Researcher: The target is a GNAT family N-acetyltransferase from Chloroflexota.

Target sequence: MENWTTRQATADDKEFLYALNRAAYTDLVRRQFGAWDDAWQRSYFEKKWDPQKYEIVEQAGQRIGALSVSRTTAEVRIVEIQLLPAFQGRGIGTELLQREFRHADVLGLPVRLQVLRENRARALYERLGFRVYGETGTHFLMERHNK

Starting minibinder: EVVFVESFQNEPLYEFFSFMKKFKELESKMTKEDKREYKRLKEAFKESADDEEAQEEVLEQFRRLIKRVREAD

In silico complex, binder last:
Amino acid sequence: MENWTTRQATADDKEFLYALNRAAYTDLVRRQFGAWDDAWQRSYFEKKWDPQKYEIVEQAGQRIGALSVSRTTAEVRIVEIQLLPAFQGRGIGTELLQREFRHADVLGLPVRLQVLRENRARALYERLGFRVYGETGTHFLMERHNK
Amino acid sequence: EVVFVESFQNEPLYEFFSFMKKFKELESKMTKEDKREYKRLKEAFKESADDEEAQEEVLEQFRRLIKRVREAD
């Protein structure tokens, strides 16, 4: 079990969140859509980003990732879950999802997410109990029902 | 230990990326006016990043432009 914590993001986390987004998605976006334009992507991020929607994942005083969860009366939705490459493959993402599973189970709600069609994380989500229930032109829609 | 890779929930952005790929393939069929409109729509999409309704209107304009370019004589 990894010793990580989360905290609410602030405006001071903007550059970290941008760097994290870029590190997590560049190869996937190139693979699925053929290109990544750094300048355009930076401008889009700056226009859209909102620190109130993110938790920062920390380990030993260092920022290592981010989590965005939307909770309604109908669902717990994993909006984004991102880890720096050096911190992937250690079970931290699984632990973050399992925290959200425990919260959703107490509330009797499903957990839902969307995953890009070419994102390898689909296999992880299936192993954690998610099943595909729909799709868009770009994403699979996945859900895990409460126990 | 399972390698974890994030989910991403911004379908308008990824539809936009799909259009960028399609316009690259259609570039030789695009008139000067088509390329000008494409550039305008690309900027408009970026500027509407925080306005879901405005983004959907821009995406609809992209769909119309693609159809027009593909169907040109």
């Amino acid at each position: 079990m990894e010793n990580w914590t989360t905290r609410q993001a602030t405006a001071d986390d903007k550059e970290f969140l941008y760097a994290l987004n870029r590190a997590a998605y560049t190869d996937l976006v190139r693979r699925q859509f053929g290109a990544w334009d750094d300048a355009w992507q930076r401008s889009y991020f700056e226009k859209k980003w909102d620190p109130q929607k993110y938790e920062i994942v920390e380990q030993a005083g260092q920022r290592i990732g981010a989590l965005s969860v939307s909770r309604t009366t109908a669902e717990v939705r994993i909006v984004e879950i991102q880890l720096l490459p050096a911190f992937q493959g250690r079970g931290i993402g699984t632990e973050l999802l399992q925290r959200e599973f425990r919260h959703a189970d107490v509330l009797g709600l499903p957990v839902r997410l969307q995953v890009l069609r070419e994102n390898r994380a689909r296999a992880l989500y299936e192993r954690l109990g998610f099943r595909v229930y729909g799709e868009t032109g770009t994403h699979f829609l996945m859900e895990r029902h409460n126990k | 230990e399972v390698v974890f890779v994030e989910s991403f929930q911004n379908e308008p952005l990824y539809e936009f990326f799909s259009f960028m790929k399609k316009f690259k393939e259609l570039e030789s069929k695009m008139t000067k006016e088509d390329k000008r409109e494409y550039k305008r729509l690309k900027e408009a999409f970026k500027e509407s990043a925080d306005d879901e309704e405005a983004q959907e209107e821009v995406l609809e304009q992209f769909r119309r432009l693609i159809k027009r370019v593909r169907e040109a004589d």

All structures and binding effects here are computed, not measured.

The first mutant changes the binder's E to N at position 11 and S to L at position 18. What happens?

Modeller: The pair is expected to hurt. Originally, E11 rests against the target's T136, and S18 grazes its F33 and T138. The mutant cannot be placed reliably on the target, so there are no new contacts to interpret, and the starting design remains the parent sequence.

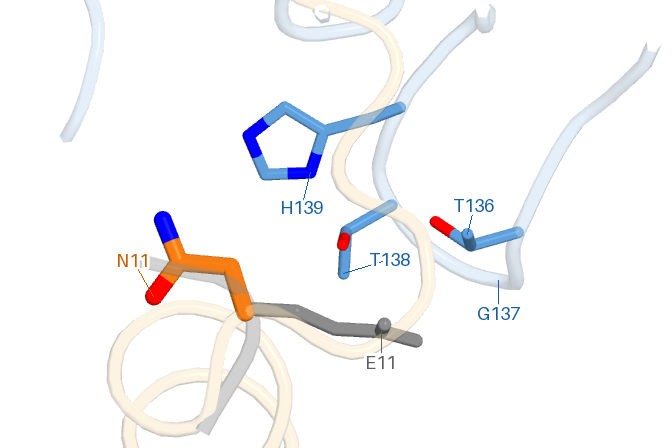
E to N at position 11, overlaid on the earlier pose near target T136, T138 and H139, with the old side chain gray, the new one orange and target residues blue. Here and below, any dashes link polar atoms that lie close in one sampled model; the text counts only contacts that most of the models share.

Researcher: What about F to L at position 8?

Modeller: Predicted binding hardly changes, so the edit is not kept. In this binder loop, F8 lies against the target's Y25 and E80, and its backbone hydrogen-bonds to H139. Leucine meets the target's Q114 instead, which suggests that the original contacts are replaceable.

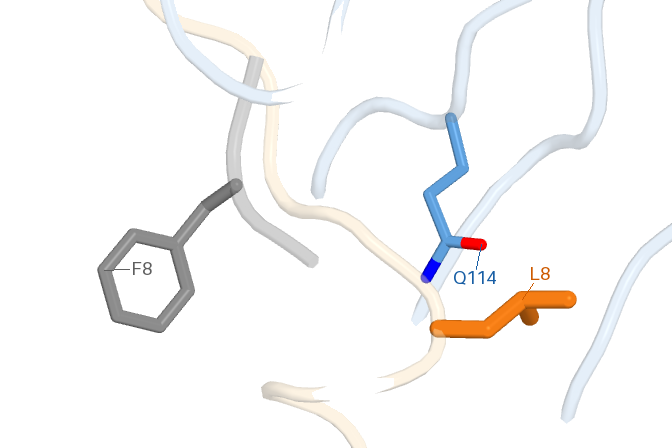
F to L at position 8 beside target Q114, with the old binder overlaid on the new pose.

Researcher: And K to L at position 46, in the second helix?

Modeller: That is predicted to strengthen binding, and it enters the parent sequence. Both side chains touch the target's W40, S43 and Y44, but an uncharged, greasy one probably suits those aromatic rings better. Elsewhere, binder F17 reaches target W40, and binder E6 gains a backbone hydrogen bond with target I81.

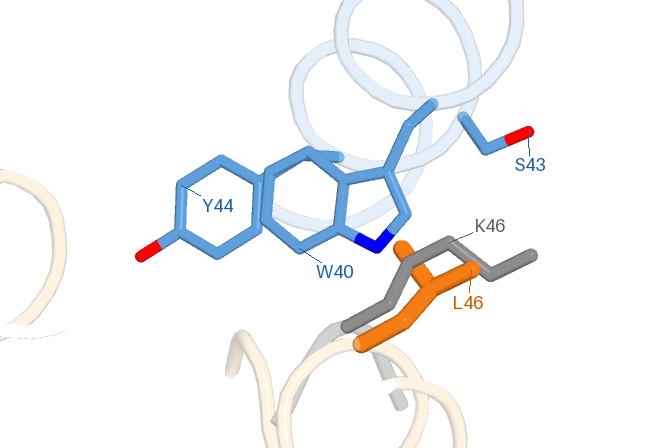
K to L at position 46, with target W40, S43 and Y44.

Researcher: How do F to L at position 4 and E to R at position 6 fare together?

Modeller: They are expected to make little difference, and neither is kept. Binder F4 sits among the target's I81, L97, L124 and Y125, whereas leucine lies against A24. The binder's new R6 forms a salt bridge with target E80 but lacks the glutamate's backbone bond to I81. Gains and losses may cancel.

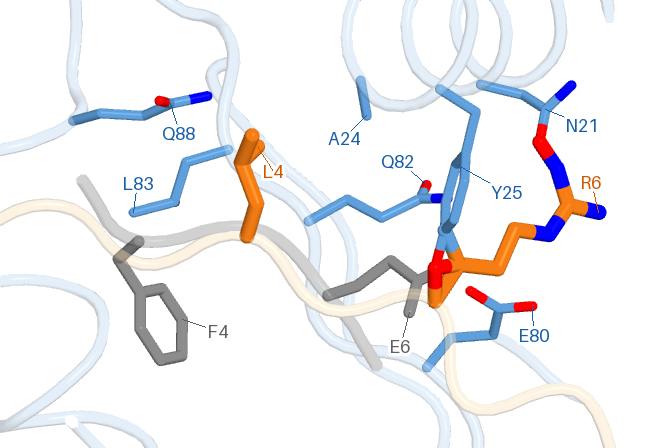
F to L at position 4 and E to R at position 6, near target N21, A24, Y25 and E80.

Researcher: Take D to W at position 50 with Q to D at position 55.

Modeller: This mutant is predicted to weaken binding and is dropped. In the parent sequence, D50 only brushes the target's K47, while Q55 hydrogen-bonds to its Y44. The shorter aspartate might not reach that tyrosine, but with no dependable pose for the mutant, neither edit can be singled out.

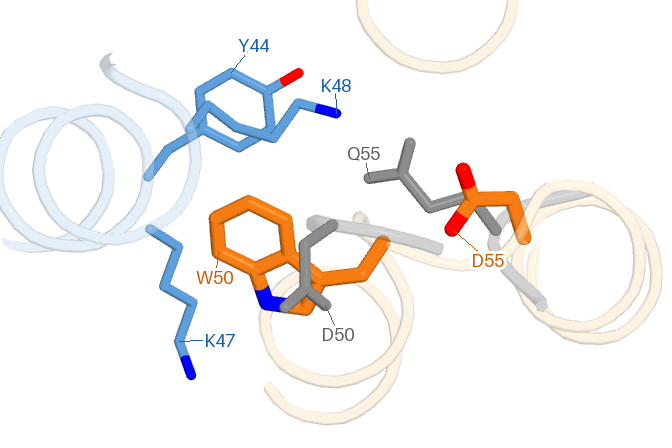
D to W at position 50 and Q to D at position 55, near target Y44, K47 and K48.

Researcher: What comes of F to Y at position 8 plus K to R at position 24?

Modeller: Together they are expected to help, and both join the parent sequence. Binder F8, now modelled with a backbone bond to target Q114, becomes a tyrosine resting against that residue. In the first helix, K24 scarcely reaches target G34, while arginine hydrogen-bonds to the backbone of target F33. Arginine's long reach and multiple donors suit such a bond, though either edit could supply the gain.

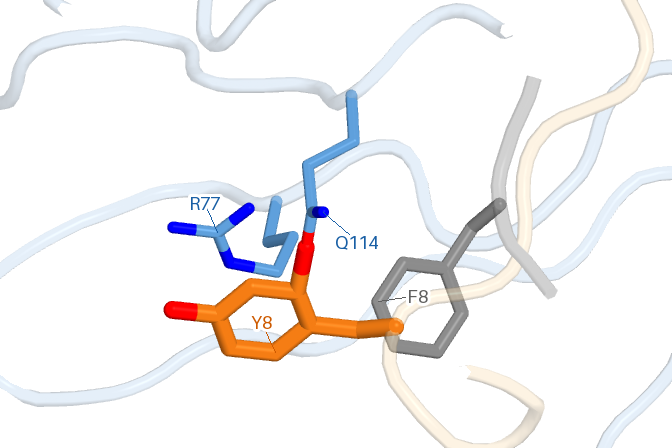
F to Y at position 8 near target R77 and Q114, with the old binder overlaid on the new pose.

Researcher: Then E to I at position 6 and Y to K at position 8?

Modeller: Binding is predicted to stay about level, so the parent sequence stands. Position 6 trades contact with the target's L113 for its Y25, and the lysine only skims target Q114. An aromatic ring at position 8 seems dispensable, at least in this pairing.

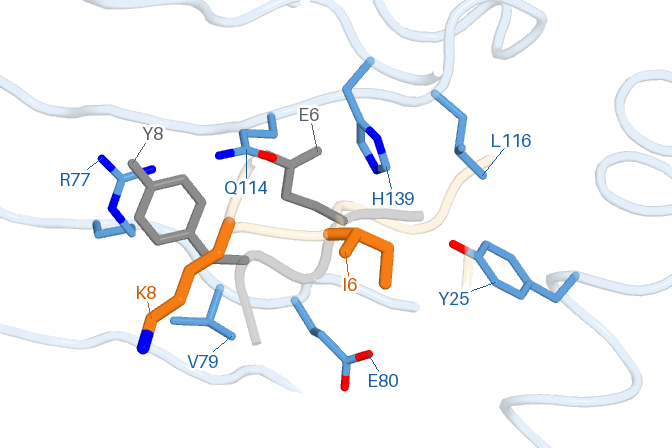
E to I at position 6 and Y to K at position 8, near target Y25, E80 and Q114.

Researcher: What do N to D at position 10 and F to L at position 17 do?

Modeller: They are predicted to strengthen binding, and both are carried forward. Binder N10 makes only glancing contact with the target's Y44 and K48. Aspartate hydrogen-bonds to that tyrosine and forms a salt bridge with the lysine. At position 17, phenylalanine touches target V29, F33, W40 and Q41, while leucine retains just F33. The charge pairing is a plausible source of the gain, but it is not tested alone.

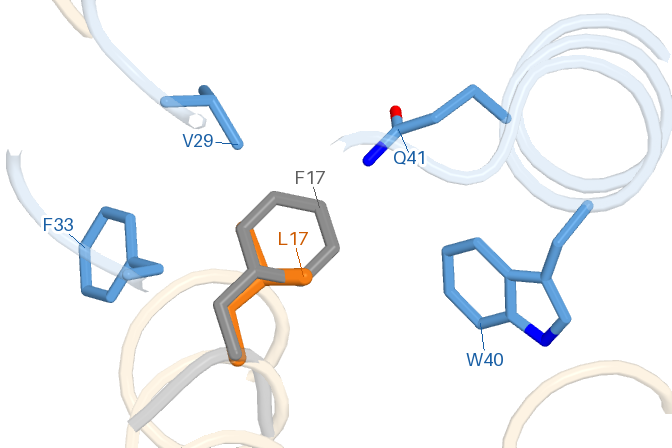
F to L at position 17, with target V29, F33, W40 and Q41.

Researcher: How about A to R at position 49?

Modeller: It is expected to hurt a great deal and is discarded. This alanine, in the loop after the binder's second helix, nestles against target Y44 and K47. Arginine keeps those contacts and hydrogen-bonds to the K47 backbone, but binder Q55 loses its bond to target Y44. A bulky positive group may fit poorly beside the target's lysines.

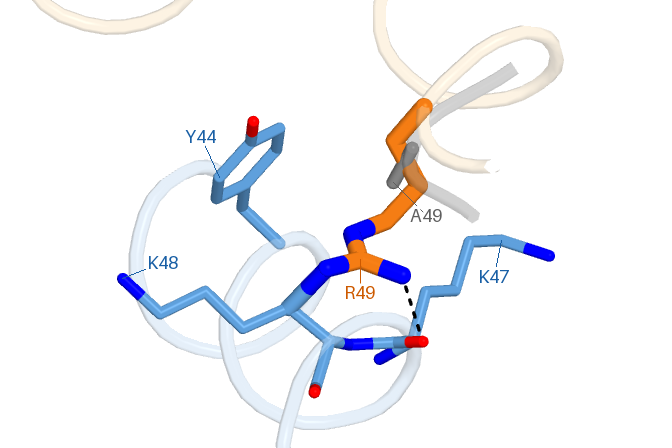
A to R at position 49, with target Y44, K47 and K48.

Researcher: And E to I at position 11 combined with L to V at position 46?

Modeller: The combination is expected to help and becomes the parent sequence. Position 11 touches the target only lightly, near Q114 and T136, before and after. Valine holds on to target W40, S43 and Y44 while letting go of K47. Around it, binder L17 reaches target W40, binder K42 pairs with target D37, and binder K21 hydrogen-bonds to the backbone of target Q32. The smaller side chain may let the helices settle better.

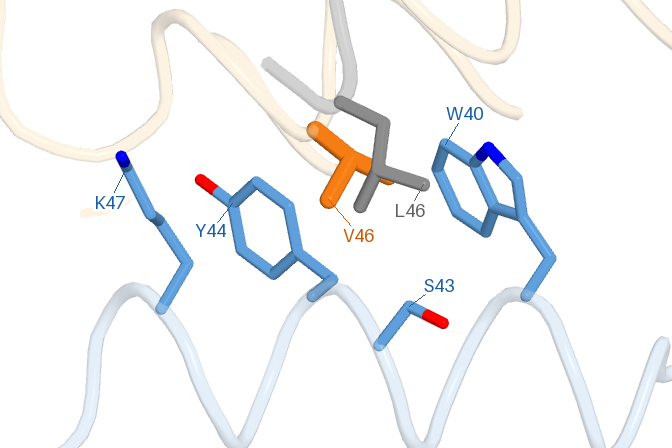
L to V at position 46, with target W40, S43, Y44 and K47.

Researcher: What about E to S at position 6 and S to T at position 18?

Modeller: No real change in binding is predicted, and neither stays. Serine gives up the glutamate's hydrogen bond to target Y25, threonine sits more loosely against target F33, and binder K21 loses its bond to target Q32. None of these contacts appears essential.

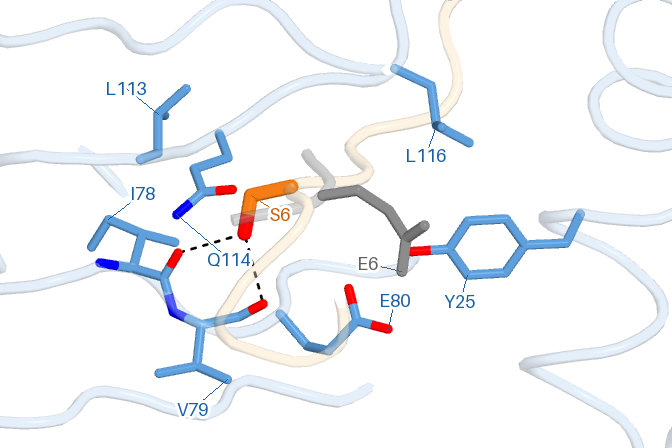
E to S at position 6, near target Y25, V79, E80 and Q114.

Researcher: Take V to Y at position 5 and L to P at position 13.

Modeller: These are predicted to weaken binding sharply, so both are dropped. In the binder's strand, V5 fits among target I78, I81, L113 and Y125, with backbone bonds to Y25 and I81. Tyrosine, possibly too large, keeps only a contact with I81. Binder L13 lies across target W40 and Y44, but proline, which tends to disrupt helices, loses W40. Binder D10 also parts from target Y44, and binder L17 from W40. Either edit could do the damage.

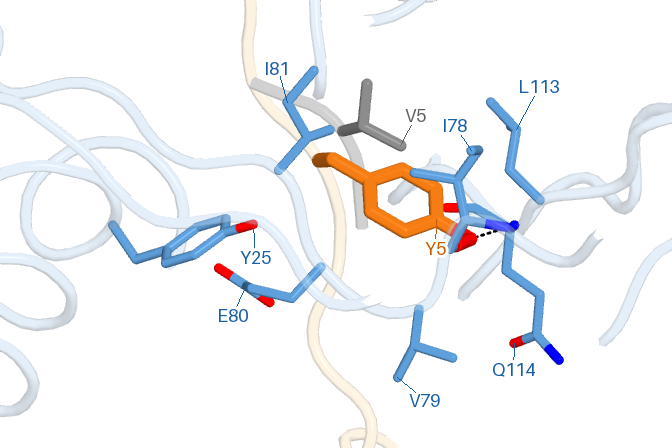
V to Y at position 5, near target Y25, I78, I81 and L113.

Researcher: How does E to W at position 6 with D to Y at position 10 turn out?

Modeller: That is expected to hurt, and the parent sequence is unchanged. Tryptophan loses the hydrogen bond to target Y25 and makes only faint contacts. The new tyrosine touches target Y44 and K48 without the aspartate's hydrogen bond or salt bridge. Since other edits at position 6 are tolerated, I suspect position 10, though tryptophan's bulk could contribute.

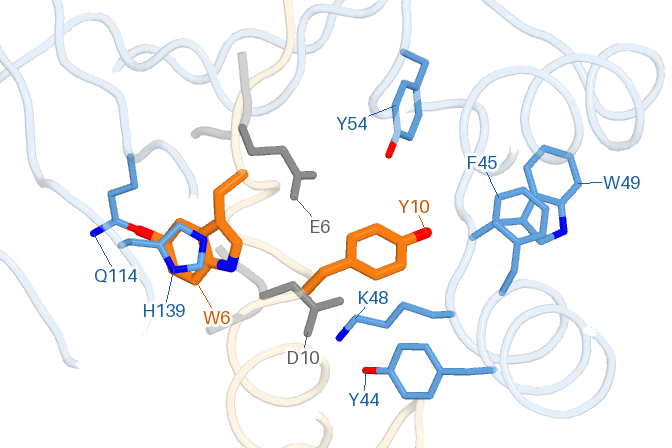
E to W at position 6 and D to Y at position 10, near target Y44, K48, Q114 and H139.

Researcher: And V to W at position 3 alongside K to Y at position 21?

Modeller: Binding is predicted to weaken, so neither is retained. Binder V3 rests on target G93 and L124, while tryptophan lies against R120 instead, perhaps because it outgrows that spot. Binder F4 loses target A24 too. At position 21, tyrosine touches target F33 and G34 but lacks the lysine's bond to Q32. That bond can go without much cost, which tentatively points toward position 3.

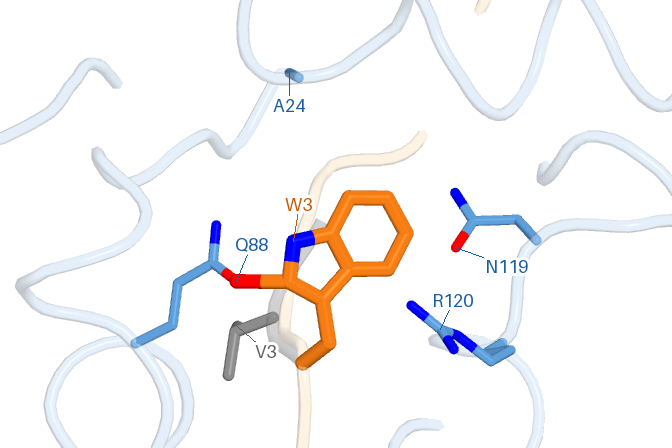
V to W at position 3 near target A24, N119 and R120, with the old binder overlaid on the new pose.

Researcher: What if only V to L at position 46 is made?

Modeller: Going back to leucine is expected to hurt, so valine stays. Both touch target W40, S43 and Y44, so the local contacts do not explain it. Farther away, binder V3, F4 and V5 lose target L124, A24 and I81 respectively, as F4 moves to I81 and G93. This single edit does support valine's share in the earlier paired gain.

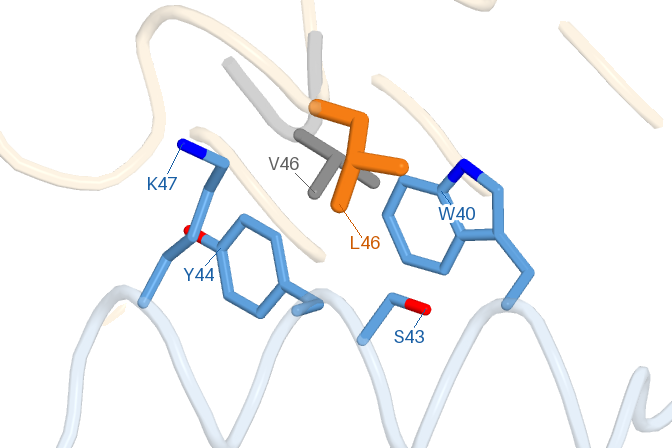
V to L at position 46, with target W40, S43, Y44 and K47.

Researcher: And A to R at position 49 in this parent sequence?

Modeller: Again it is predicted to weaken binding greatly and is rejected. Both residues touch target Y44, K47 and K48, but alanine's backbone bond to K48 gives way to a bond from arginine to the K47 backbone. The binder's N-terminal contacts rearrange as well. Crowding or charge repulsion would fit both results at this position.

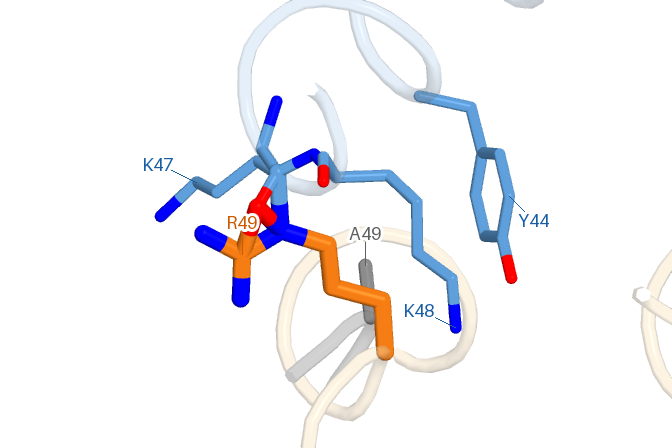
A to R at position 49, beside target Y44, K47 and K48.

Researcher: What about L to V at position 17?

Modeller: It is expected to neither help nor hurt, and leucine stays. Valine preserves the contacts with target F33 and W40. Binder Y14 gains target V29, while binder K21 loses its bond to target Q32. A modest hydrophobic side chain seems sufficient here.

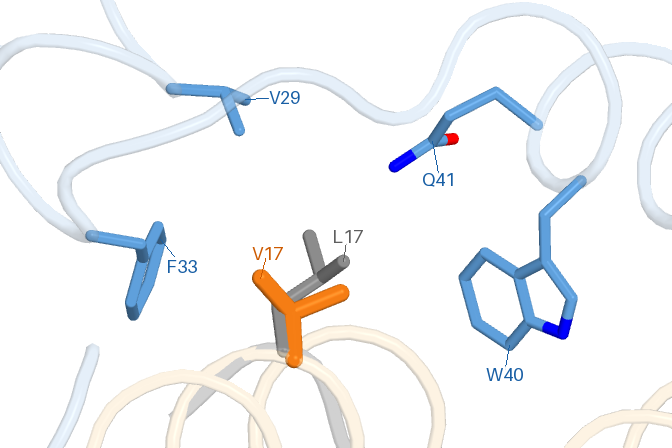
L to V at position 17, with target V29, F33, W40 and Q41.

Researcher: And D to S at position 50?

Modeller: Predicted binding is essentially unchanged, and the edit is not adopted. Either residue only brushes target K47, so this loop charge probably adds little. The bond from binder K21 to target Q32 again disappears without evident cost.

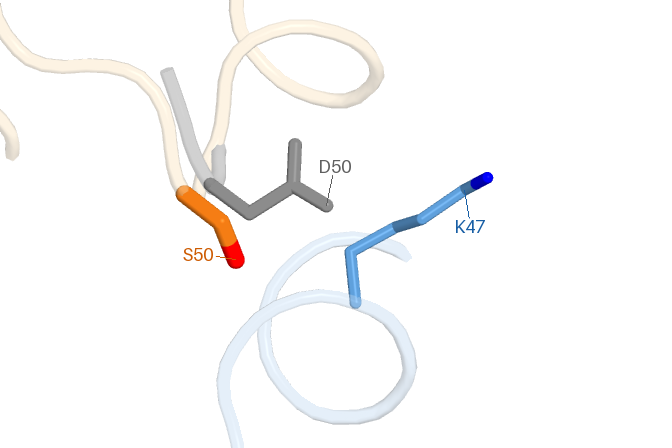
D to S at position 50, beside target K47.

Researcher: Which design comes out best overall?

Modeller: The current parent sequence, which is predicted to bind far more strongly than the starting design, with a confidently modelled interface. It carries Y8, D10, I11, L17, R24 and V46.

Final sequence: EVVFVESYQDIPLYEFLSFMKKFRELESKMTKEDKREYKRLKEAFVESADDEEAQEEVLEQFRRLIKRVREAD

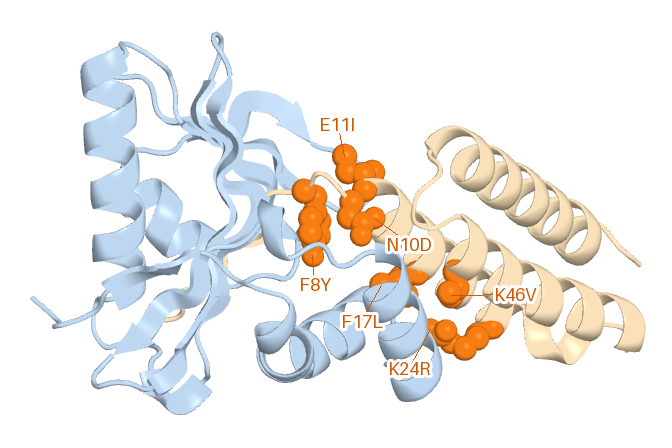
The final complex, with the target pale blue, the binder pale orange and side chains that differ from the start as orange spheres.

Researcher: So what does this target want from a binder?

Modeller: The predictions favor hydrophobic cover for the target's F33, W40 and Y44, supplied by binder L13, Y14, F16, L17, F45 and V46. At position 46, valine is preferred to leucine, and leucine to lysine. At position 17, leucine or valine serves.

They also favor a short strand whose backbone bonds to target V79 and I81, with compact valines at binder positions 3 and 5. Aspartate at position 10 complements target Y44 and K48, while binder R24 and Q55 hydrogen-bond to the target's F33 backbone and Y44. Support for these choices comes from paired edits, so it is less certain. Positions 6, 8 and 50 accept some variation.

The clearest thing to avoid is arginine at position 49, where small alanine is favored beside the target's lysines. More tentatively, the predictions disfavor large aromatics at positions 3 and 5, proline at position 13, and losing the negative charge at position 10.